Student: The target is an SgcJ/EcaC family oxidoreductase from Betaproteobacteria.

Target sequence: MSTDEEQIRALVEMWLSATAAGDVDTVLDLMAADAMFMSAGQPPMVGREAFARGLTKLLTDNVIRSVSDIQEIVVCGDLAYVRTKLAVTITSKHGKTPMLRNGDTMSILRREADGRWRLSRDANMLVVVA

Starting nanobody: QVQLQESGGGLVQPGGSLRLSCAASGRNFDTSALGWFRQAPGKGREFVASIGGYTKKTDYTDSVKGRFTISRDNAKNTMYLQMNNLKPEDTATYYCARRERARLIRSVSDVDHWGQGTQVTVSS

A model of the two together, with the target as the first chain:
């Protein structure tokens, strides 16, 4: 048995490793059906299907590697928030220069009826740095 | 309560085709990974094919690639295995398998629920 904080750390770690492995199904299973992803200057992306289309498109020509430095986790009942510093490297399979993005993120998680924590809302301030 | 029921097995000549079906009950069929395993007499259960929950990505054991096709119809809570160009070495009891996670099934240790099996016999 693990604490809510330990489960949330495991979720973050699993998200990063599954993304690096191109395992879209695992990533989708870590989020709520209506999860919302917000980035500056972009309309919100809502739902597993929309996220899957975006991620699958990137993975067709790229490998994605991420490092997350969790700054805080605050749990209150069946809700939690996680603040991280995130660095993402997107490396082309076709020899183009890798793209690096980093910045802060804020995520809201919810313990769902099956007892599992899932990402419900995500906001990131990632900017291209190379 | 998840229950899985296979159908479509039978006797077929080499080169022939069969379509196996797996009807599922219970919640969350459309988010669960599904798969087919087979077991020949005196051998362990062998992975045949898998299909993911969300992406429906497929994977196959090498000996069936190009001949077998796994698919799913989430509206009917049913998974299928189309088996073409059957060979005597495909003779086995075929089991449908379900994982309560979306990630592809790759081994027996991934499986949470099994069907009872259906016999496929390929005989010259």
């Amino acid at each position: 048995m693990s604490t809510d904080e330990e489960q949330i750390r495991a979720l973050v770690e699993m998200w990063l490793s599954a993304t690096a492995a191109g395992d879209v199904d695992t990533v989708l299973d870590l989020m709520a059906a209506d999860a919302m992803f917000m980035s500056a200057g972009q309309p919100p992306m809502v739902g597993r299907e929309a996220f899957a289309r975006g991620l699958t498109k990137l993975l067709t020509d790229n490998v994605i590697r991420s490092v997350s430095d969790i700054q805080e986790i605050v749990v209150c009942g069946d809700l939690a928030y996680v603040r991280t510093k995130l660095a993402v490297t997107i490396t082309s399979k076709h020899g183009k220069t890798p793209m690096l993005r980093n910045g802060d993120t804020m995520s809201i998680l919810r313990r769902e009826a099956d007892g599992r924590w899932r990402l419900s809302r995500d906001a990131n301030m990632l900017v291209v740095v190379a | 309560q998840v229950q899985l029921q296979e159908s479509g097995g039978g006797l077929v000549q080499p080169g022939g085709s069969l379509r196996l079906s797996c009807a599922a009950s219970g919640r969350n069929f459309d988010t669960s990974a599904l798969g087919w395993f087979r077991q020949a007499p005196g051998k362990g259960r062998e992975f045949v094919a898998s299909i993911g929950g969300y992406t429906k990505k497929t994977d196959y054991t090498d000996s069936v690639k190009g001949r077998f096709t796994i698919s799913r119809d989430n509206a009917k809570n049913t998974m299928y295995l189309q088996m073409n160009n059957l060979k005597p070495e495909d003779t086995a009891t075929y089991y449908c398998a379900r994982r309560e996670r979306a990630r592809l099934i790759r081994s027996v240790s991934d499986v949470d629920h099994w069907g009872q099996g259906t016999q496929v016999t390929v005989s010259s």

Tutor: All the structures and outcomes we discuss are predictions, not laboratory measurements.

Student: What does Y54D do in the binder's CDR2?

Tutor: Computed binding goes down. Tyr54 lies against target Asp25, Leu28, Asp29 and Arg48, hydrogen-bonding to both aspartates. The mutant has no reliable pose, probably because it trades that ring for a negative charge beside two acids.

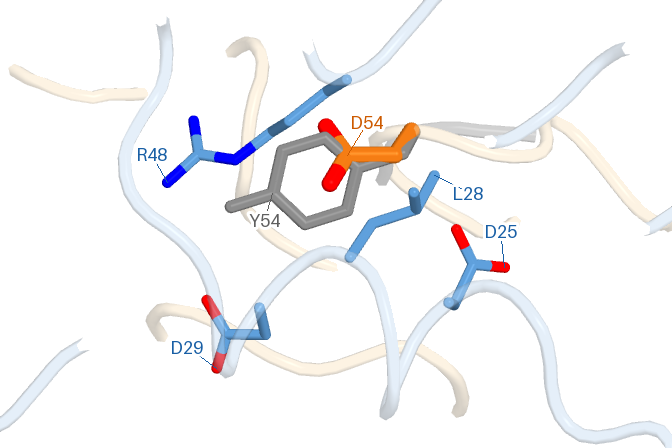
Y54D on the earlier pose, with the old side chain gray, the new one orange, and target Asp25, Leu28, Asp29 and Arg48 blue. These views use one predicted model apiece and draw its polar contacts as dashes; the text goes by what most predictions agree on, which may be fewer bonds.

Student: And T55W, next door?

Tutor: It lowers computed binding too. Thr55 touches target Val24 and holds Asp25 through backbone and side-chain hydrogen bonds. Tryptophan leaves the placement uncertain; it lacks the hydroxyl and may be too bulky.

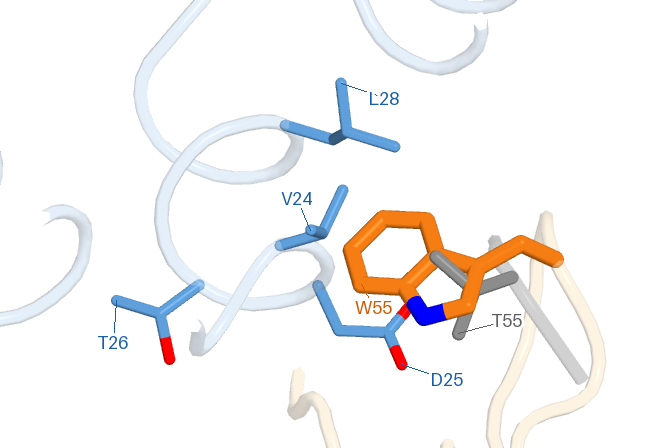
T55W overlaid on the earlier pose, near target Val24 and Asp25.

Student: What about T55Y with A102N in CDR3?

Tutor: Computed binding falls, with no dependable pose. Thr55 and Ala102 both contact target Asp25, so larger replacements may crowd it, though either edit could be responsible.

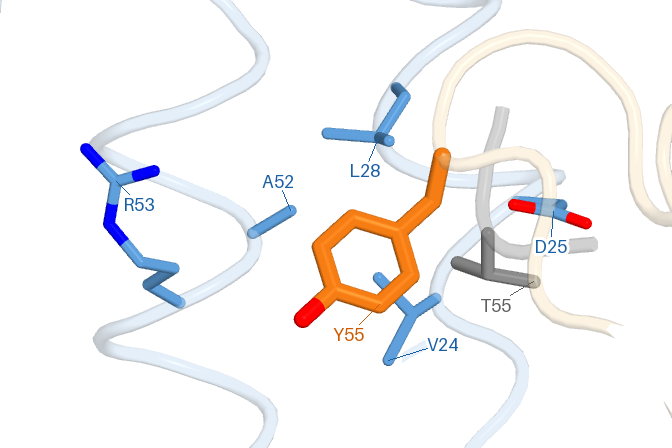
T55Y near target Val24, Asp25 and Leu28.

Student: How do E100Q and I105F fare in CDR3?

Tutor: Computed binding goes up, making this mutant the incumbent. Neither original residue has a steady contact. Gln100 sheds a negative charge and makes a backbone hydrogen bond with target Arg116, while Phe105 finds no lasting partner. The pose shifts: binder Asn28 and Asp30 engage target Arg48, and binder Thr31 meets target Leu28, although Tyr54 loses target Asp29. Neither edit can take the credit alone.

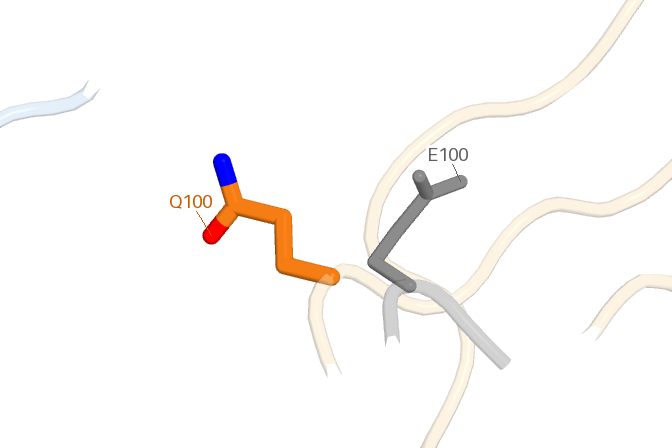
E100Q, with no target residue close enough to draw.

Student: And R101W with R103M, in the same loop?

Tutor: Computed binding drops steeply. Binder Arg101 sits by the like-charged target Arg116, while Arg103 forms a salt bridge with target Asp23. The mutant cannot be placed reliably, perhaps because hydrophobic replacements suit this acidic patch poorly.

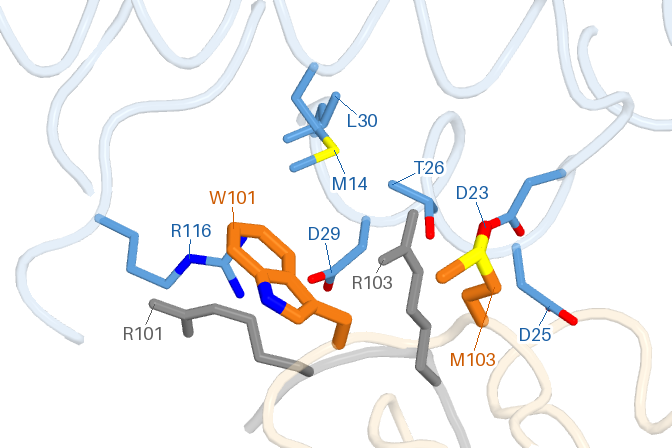
R101W and R103M near target Asp23, Asp25, Asp29 and Arg116.

Student: What happens with D30A in CDR1?

Tutor: Computed binding declines. Alanine cannot keep Asp30's salt bridge to target Arg48, and binder Asn28 and Thr31 lose contacts too. Tyr54 regains target Asp29, apparently without making up the loss.

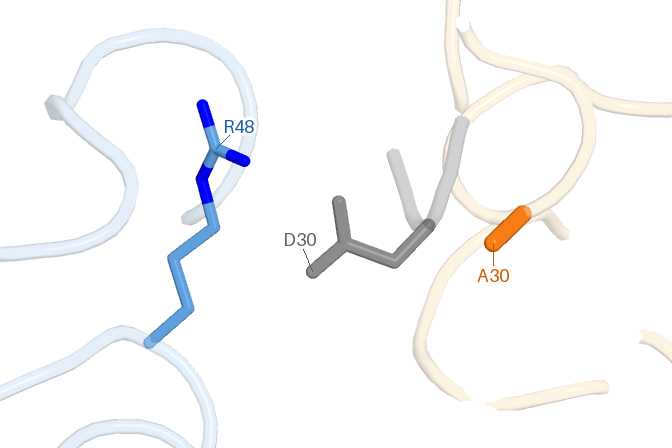
D30A beside target Arg48.

Student: Suppose we combine T31D and Y54L?

Tutor: Computed binding goes far down, and no clear pose emerges. Thr31 hydrogen-bonds to target Asp29, which aspartate might repel. Tyr54 rests on target Val24, Leu28 and Ala52, which leucine may cover less well.

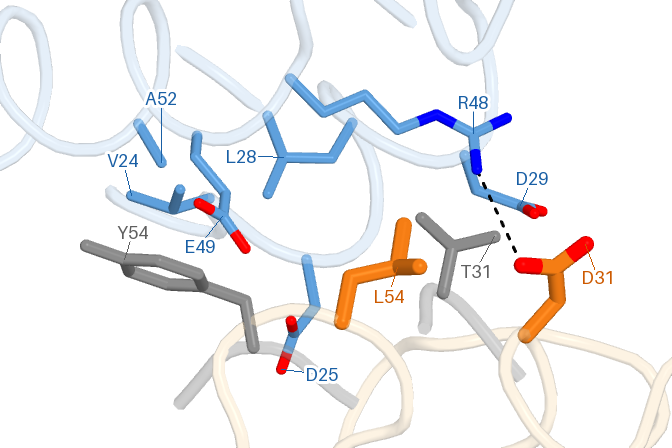
T31D and Y54L near target Val24, Leu28, Asp29 and Arg48.

Student: What about G52S in CDR2?

Tutor: Computed binding rises, and the edit joins the incumbent. Glycine only grazes target Asp25, whereas serine hydrogen-bonds to it, suggesting a small hydroxyl fits well. Binder Arg27 gains a bond to target Ala113's backbone and Tyr54 recovers its bond to Asp29, while binder Asn28 and Asp30 release target Arg48.

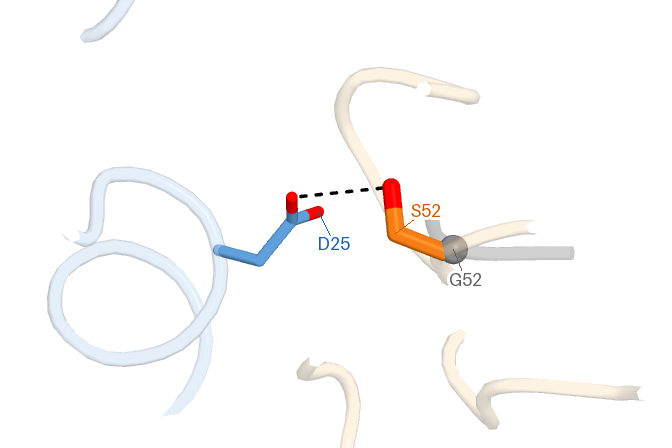
G52S beside target Asp25.

Student: And S52W at that position?

Tutor: That sends computed binding sharply down. Tryptophan leans on target Asp25 without serine's hydrogen bond. Its bulk probably drives the accompanying pose shift, in which binder Arg27 and Asn28 lose their bonds to target Ala113 and Asp114.

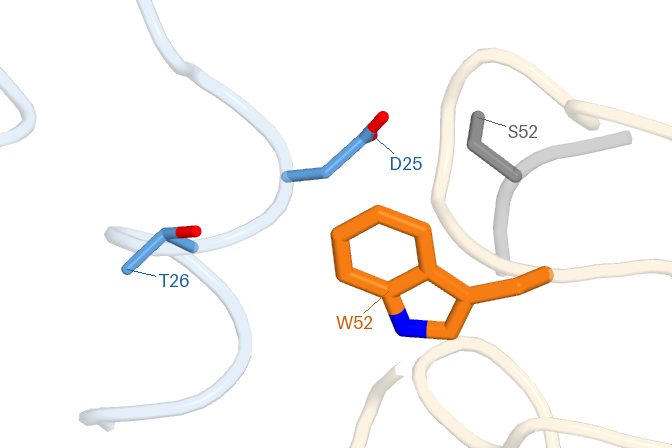
S52W near target Asp25 and Thr26.

Student: How about S52N?

Tutor: Again computed binding falls a long way, here without a trustworthy pose. Asparagine can donate hydrogen bonds, so polarity alone seems insufficient: serine's size and geometry beside target Asp25 probably matter.

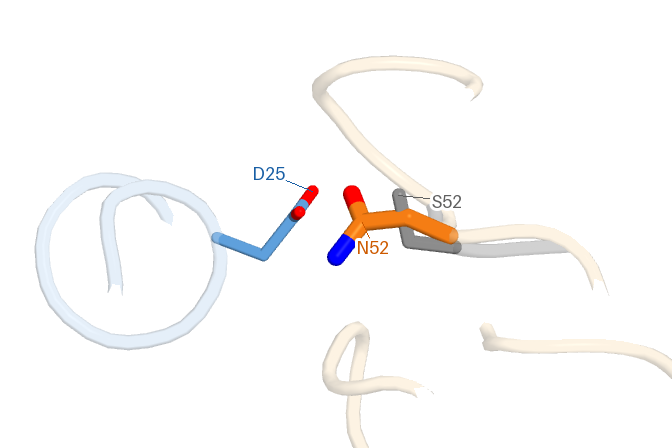
S52N overlaid on the earlier pose, beside target Asp25.

Student: What do T58K and Q100L do together?

Tutor: Computed binding holds about level, and the incumbent stays. Position 58 in CDR2 has no steady contact either way. Gln100 now only brushes target Arg116, and leucine brushes Arg116 and Asp29, so little seems at stake.

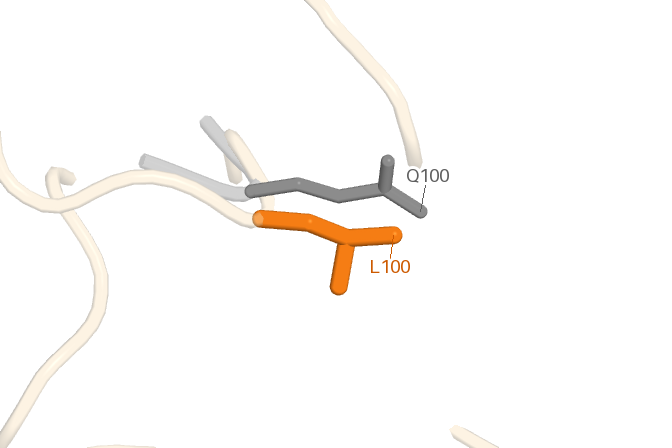
Q100L, with no target residue near enough to show.

Student: And N28Y with A102R?

Tutor: There is a large drop in computed binding. Binder Asn28 hydrogen-bonds to target Asp114, and Ala102 nestles against target Asp25 and Asp29. Arginine might complement those acids yet lack room, but with paired edits and no credible pose, the cause stays open.

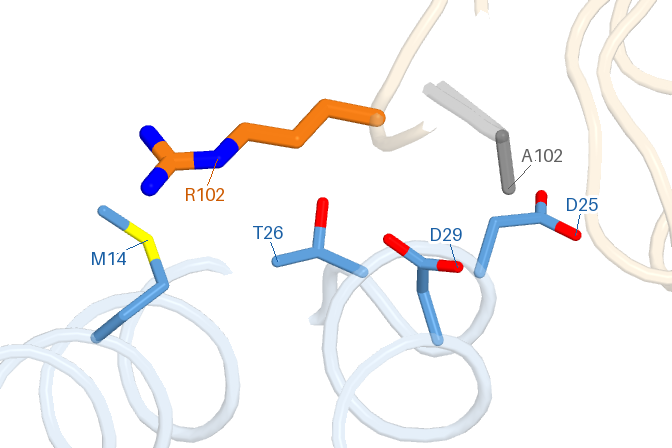
A102R near target Met14, Asp25, Thr26 and Asp29.

Student: What comes of T55H plus R103A?

Tutor: Computed binding plunges, and the pose is unresolved. Histidine removes the hydroxyl that bonds to target Asp25, while alanine removes the long, positive side chain resting on target Asp23. Either loss could matter.

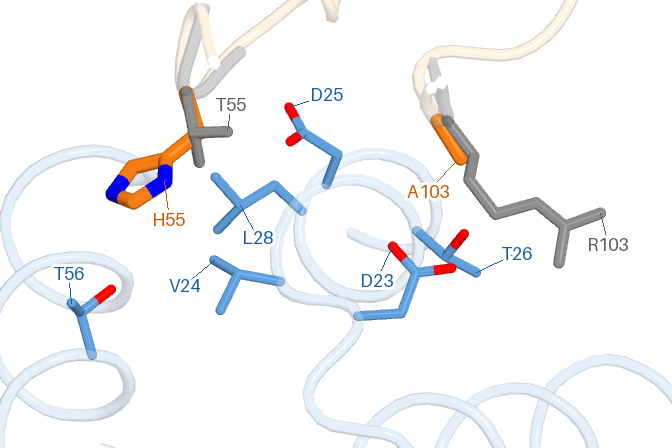
T55H and R103A near target Asp23, Val24 and Asp25.

Student: How does Y54N fare?

Tutor: Computed binding is much lower. Asparagine bonds to target Asp25's backbone and still touches Leu28, but lacks tyrosine's contacts with Asp29 and Arg48. Binder Arg101 also slips off target Arg116. Since a neutral replacement suffers too, the ring's reach probably matters beyond any charge effect.

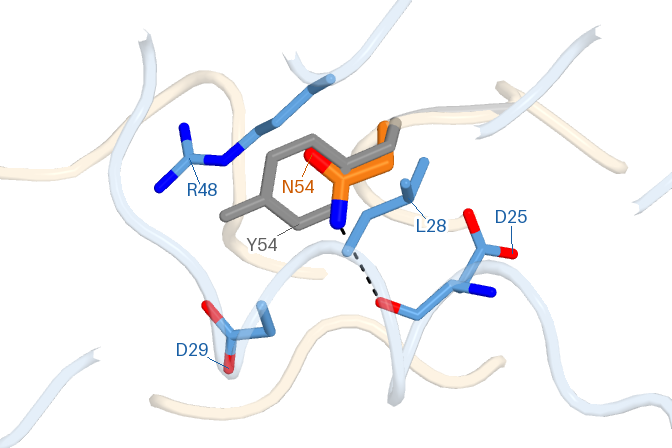
Y54N among target Asp25, Leu28, Asp29 and Arg48.

Student: What about R99S in CDR3?

Tutor: Computed binding goes up, and this becomes the incumbent. Neither residue contacts the target steadily, so the effect looks indirect. Binder Arg101 no longer sits against target Arg116, which may relieve repulsion between positive charges.

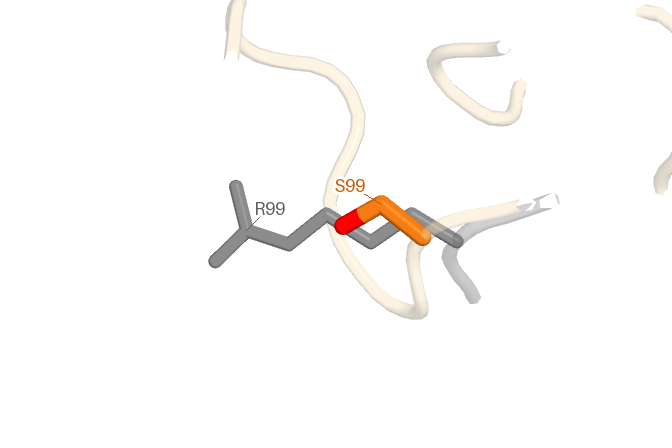
R99S, with no target residue within drawing range.

Student: And R27Y with Y54S?

Tutor: Computed binding goes down heavily. Tyr27 loses arginine's hold on target Ala113 and Asp114. Ser54 bonds to target Glu49 in place of tyrosine's broad contacts, the pose shifts, and binder Ala102 leaves target Asp25. New contacts elsewhere apparently cannot compensate.

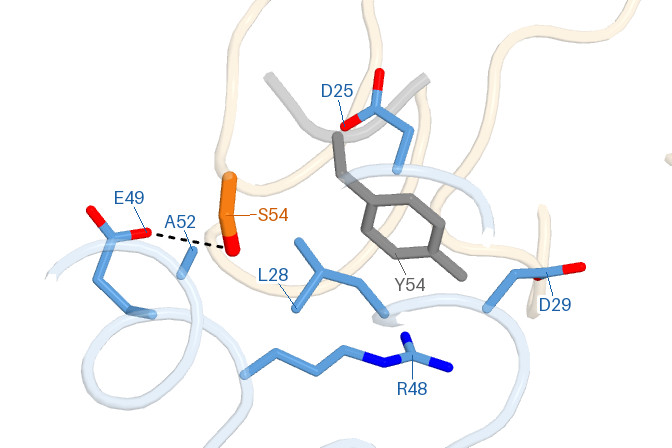
Y54S near target Asp25, Leu28, Asp29, Arg48 and Glu49.

Student: What does T31G do in CDR1?

Tutor: Computed binding is essentially unchanged, so the incumbent keeps threonine. Both residues merely skim target Asp29. Binder Arg27 loses its bond to target Ala113 at no evident cost.

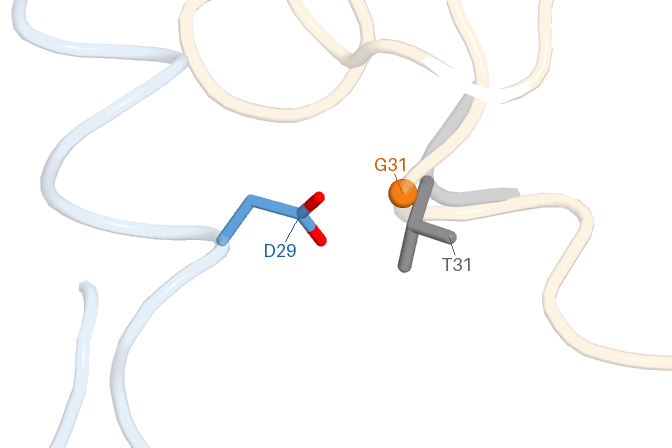
T31G beside target Asp29.

Student: And G53R in CDR2?

Tutor: It cuts computed binding severely. Both residues hardly reach target Asp25. Binder Arg27 loses its Ala113 bond, but T31G tolerates that, so the contacts don't explain the drop. Perhaps the loop needs glycine's backbone flexibility.

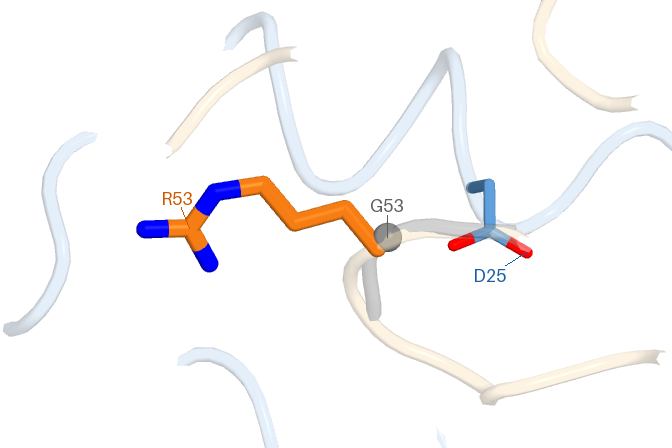
G53R beside target Asp25.

Student: Which design comes out best overall?

Tutor: The one carrying G52S, R99S, E100Q and I105F. Its computed binding is far above the starting design's, and its interface is confidently predicted.

Final sequence: QVQLQESGGGLVQPGGSLRLSCAASGRNFDTSALGWFRQAPGKGREFVASISGYTKKTDYTDSVKGRFTISRDNAKNTMYLQMNNLKPEDTATYYCARSQRARLFRSVSDVDHWGQGTQVTVSS

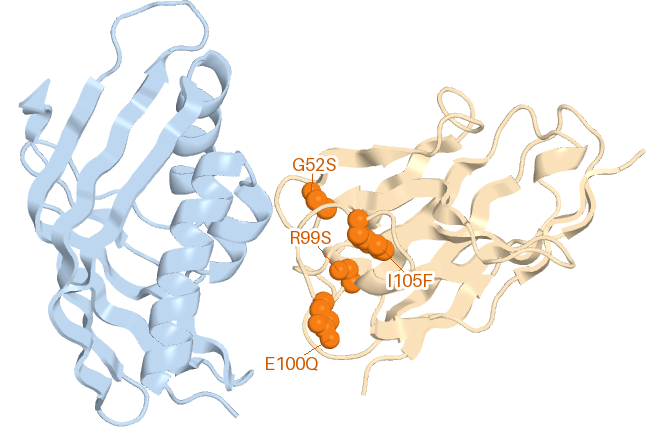
The final complex, with the target pale blue, the binder pale orange and side chains that differ from the start as orange spheres.

Student: So what does this target want from a binder?

Tutor: The predictions favor a CDR2 fitted to the acidic helix around target Asp25. Binder Ser52 and Thr55 offer that aspartate small hydroxyl side chains, Gly53 stays glycine, and Tyr54 spreads its ring across target Asp25, Leu28, Asp29 and Arg48. Around this core, binder Ala102 fits against Asp25 and Asp29, Arg103 meets target Asp23, and Arg27 reaches target Ala113 and Asp114, though no single edit isolates those three.

They also favor serine over arginine at binder position 99, possibly by easing repulsion near target Arg116, and Gln100 with Phe105 as a pair. They disfavor larger side chains at binder positions 52, 53 and 55, smaller ones at 54, and probably extra negative charge facing the target's aspartates.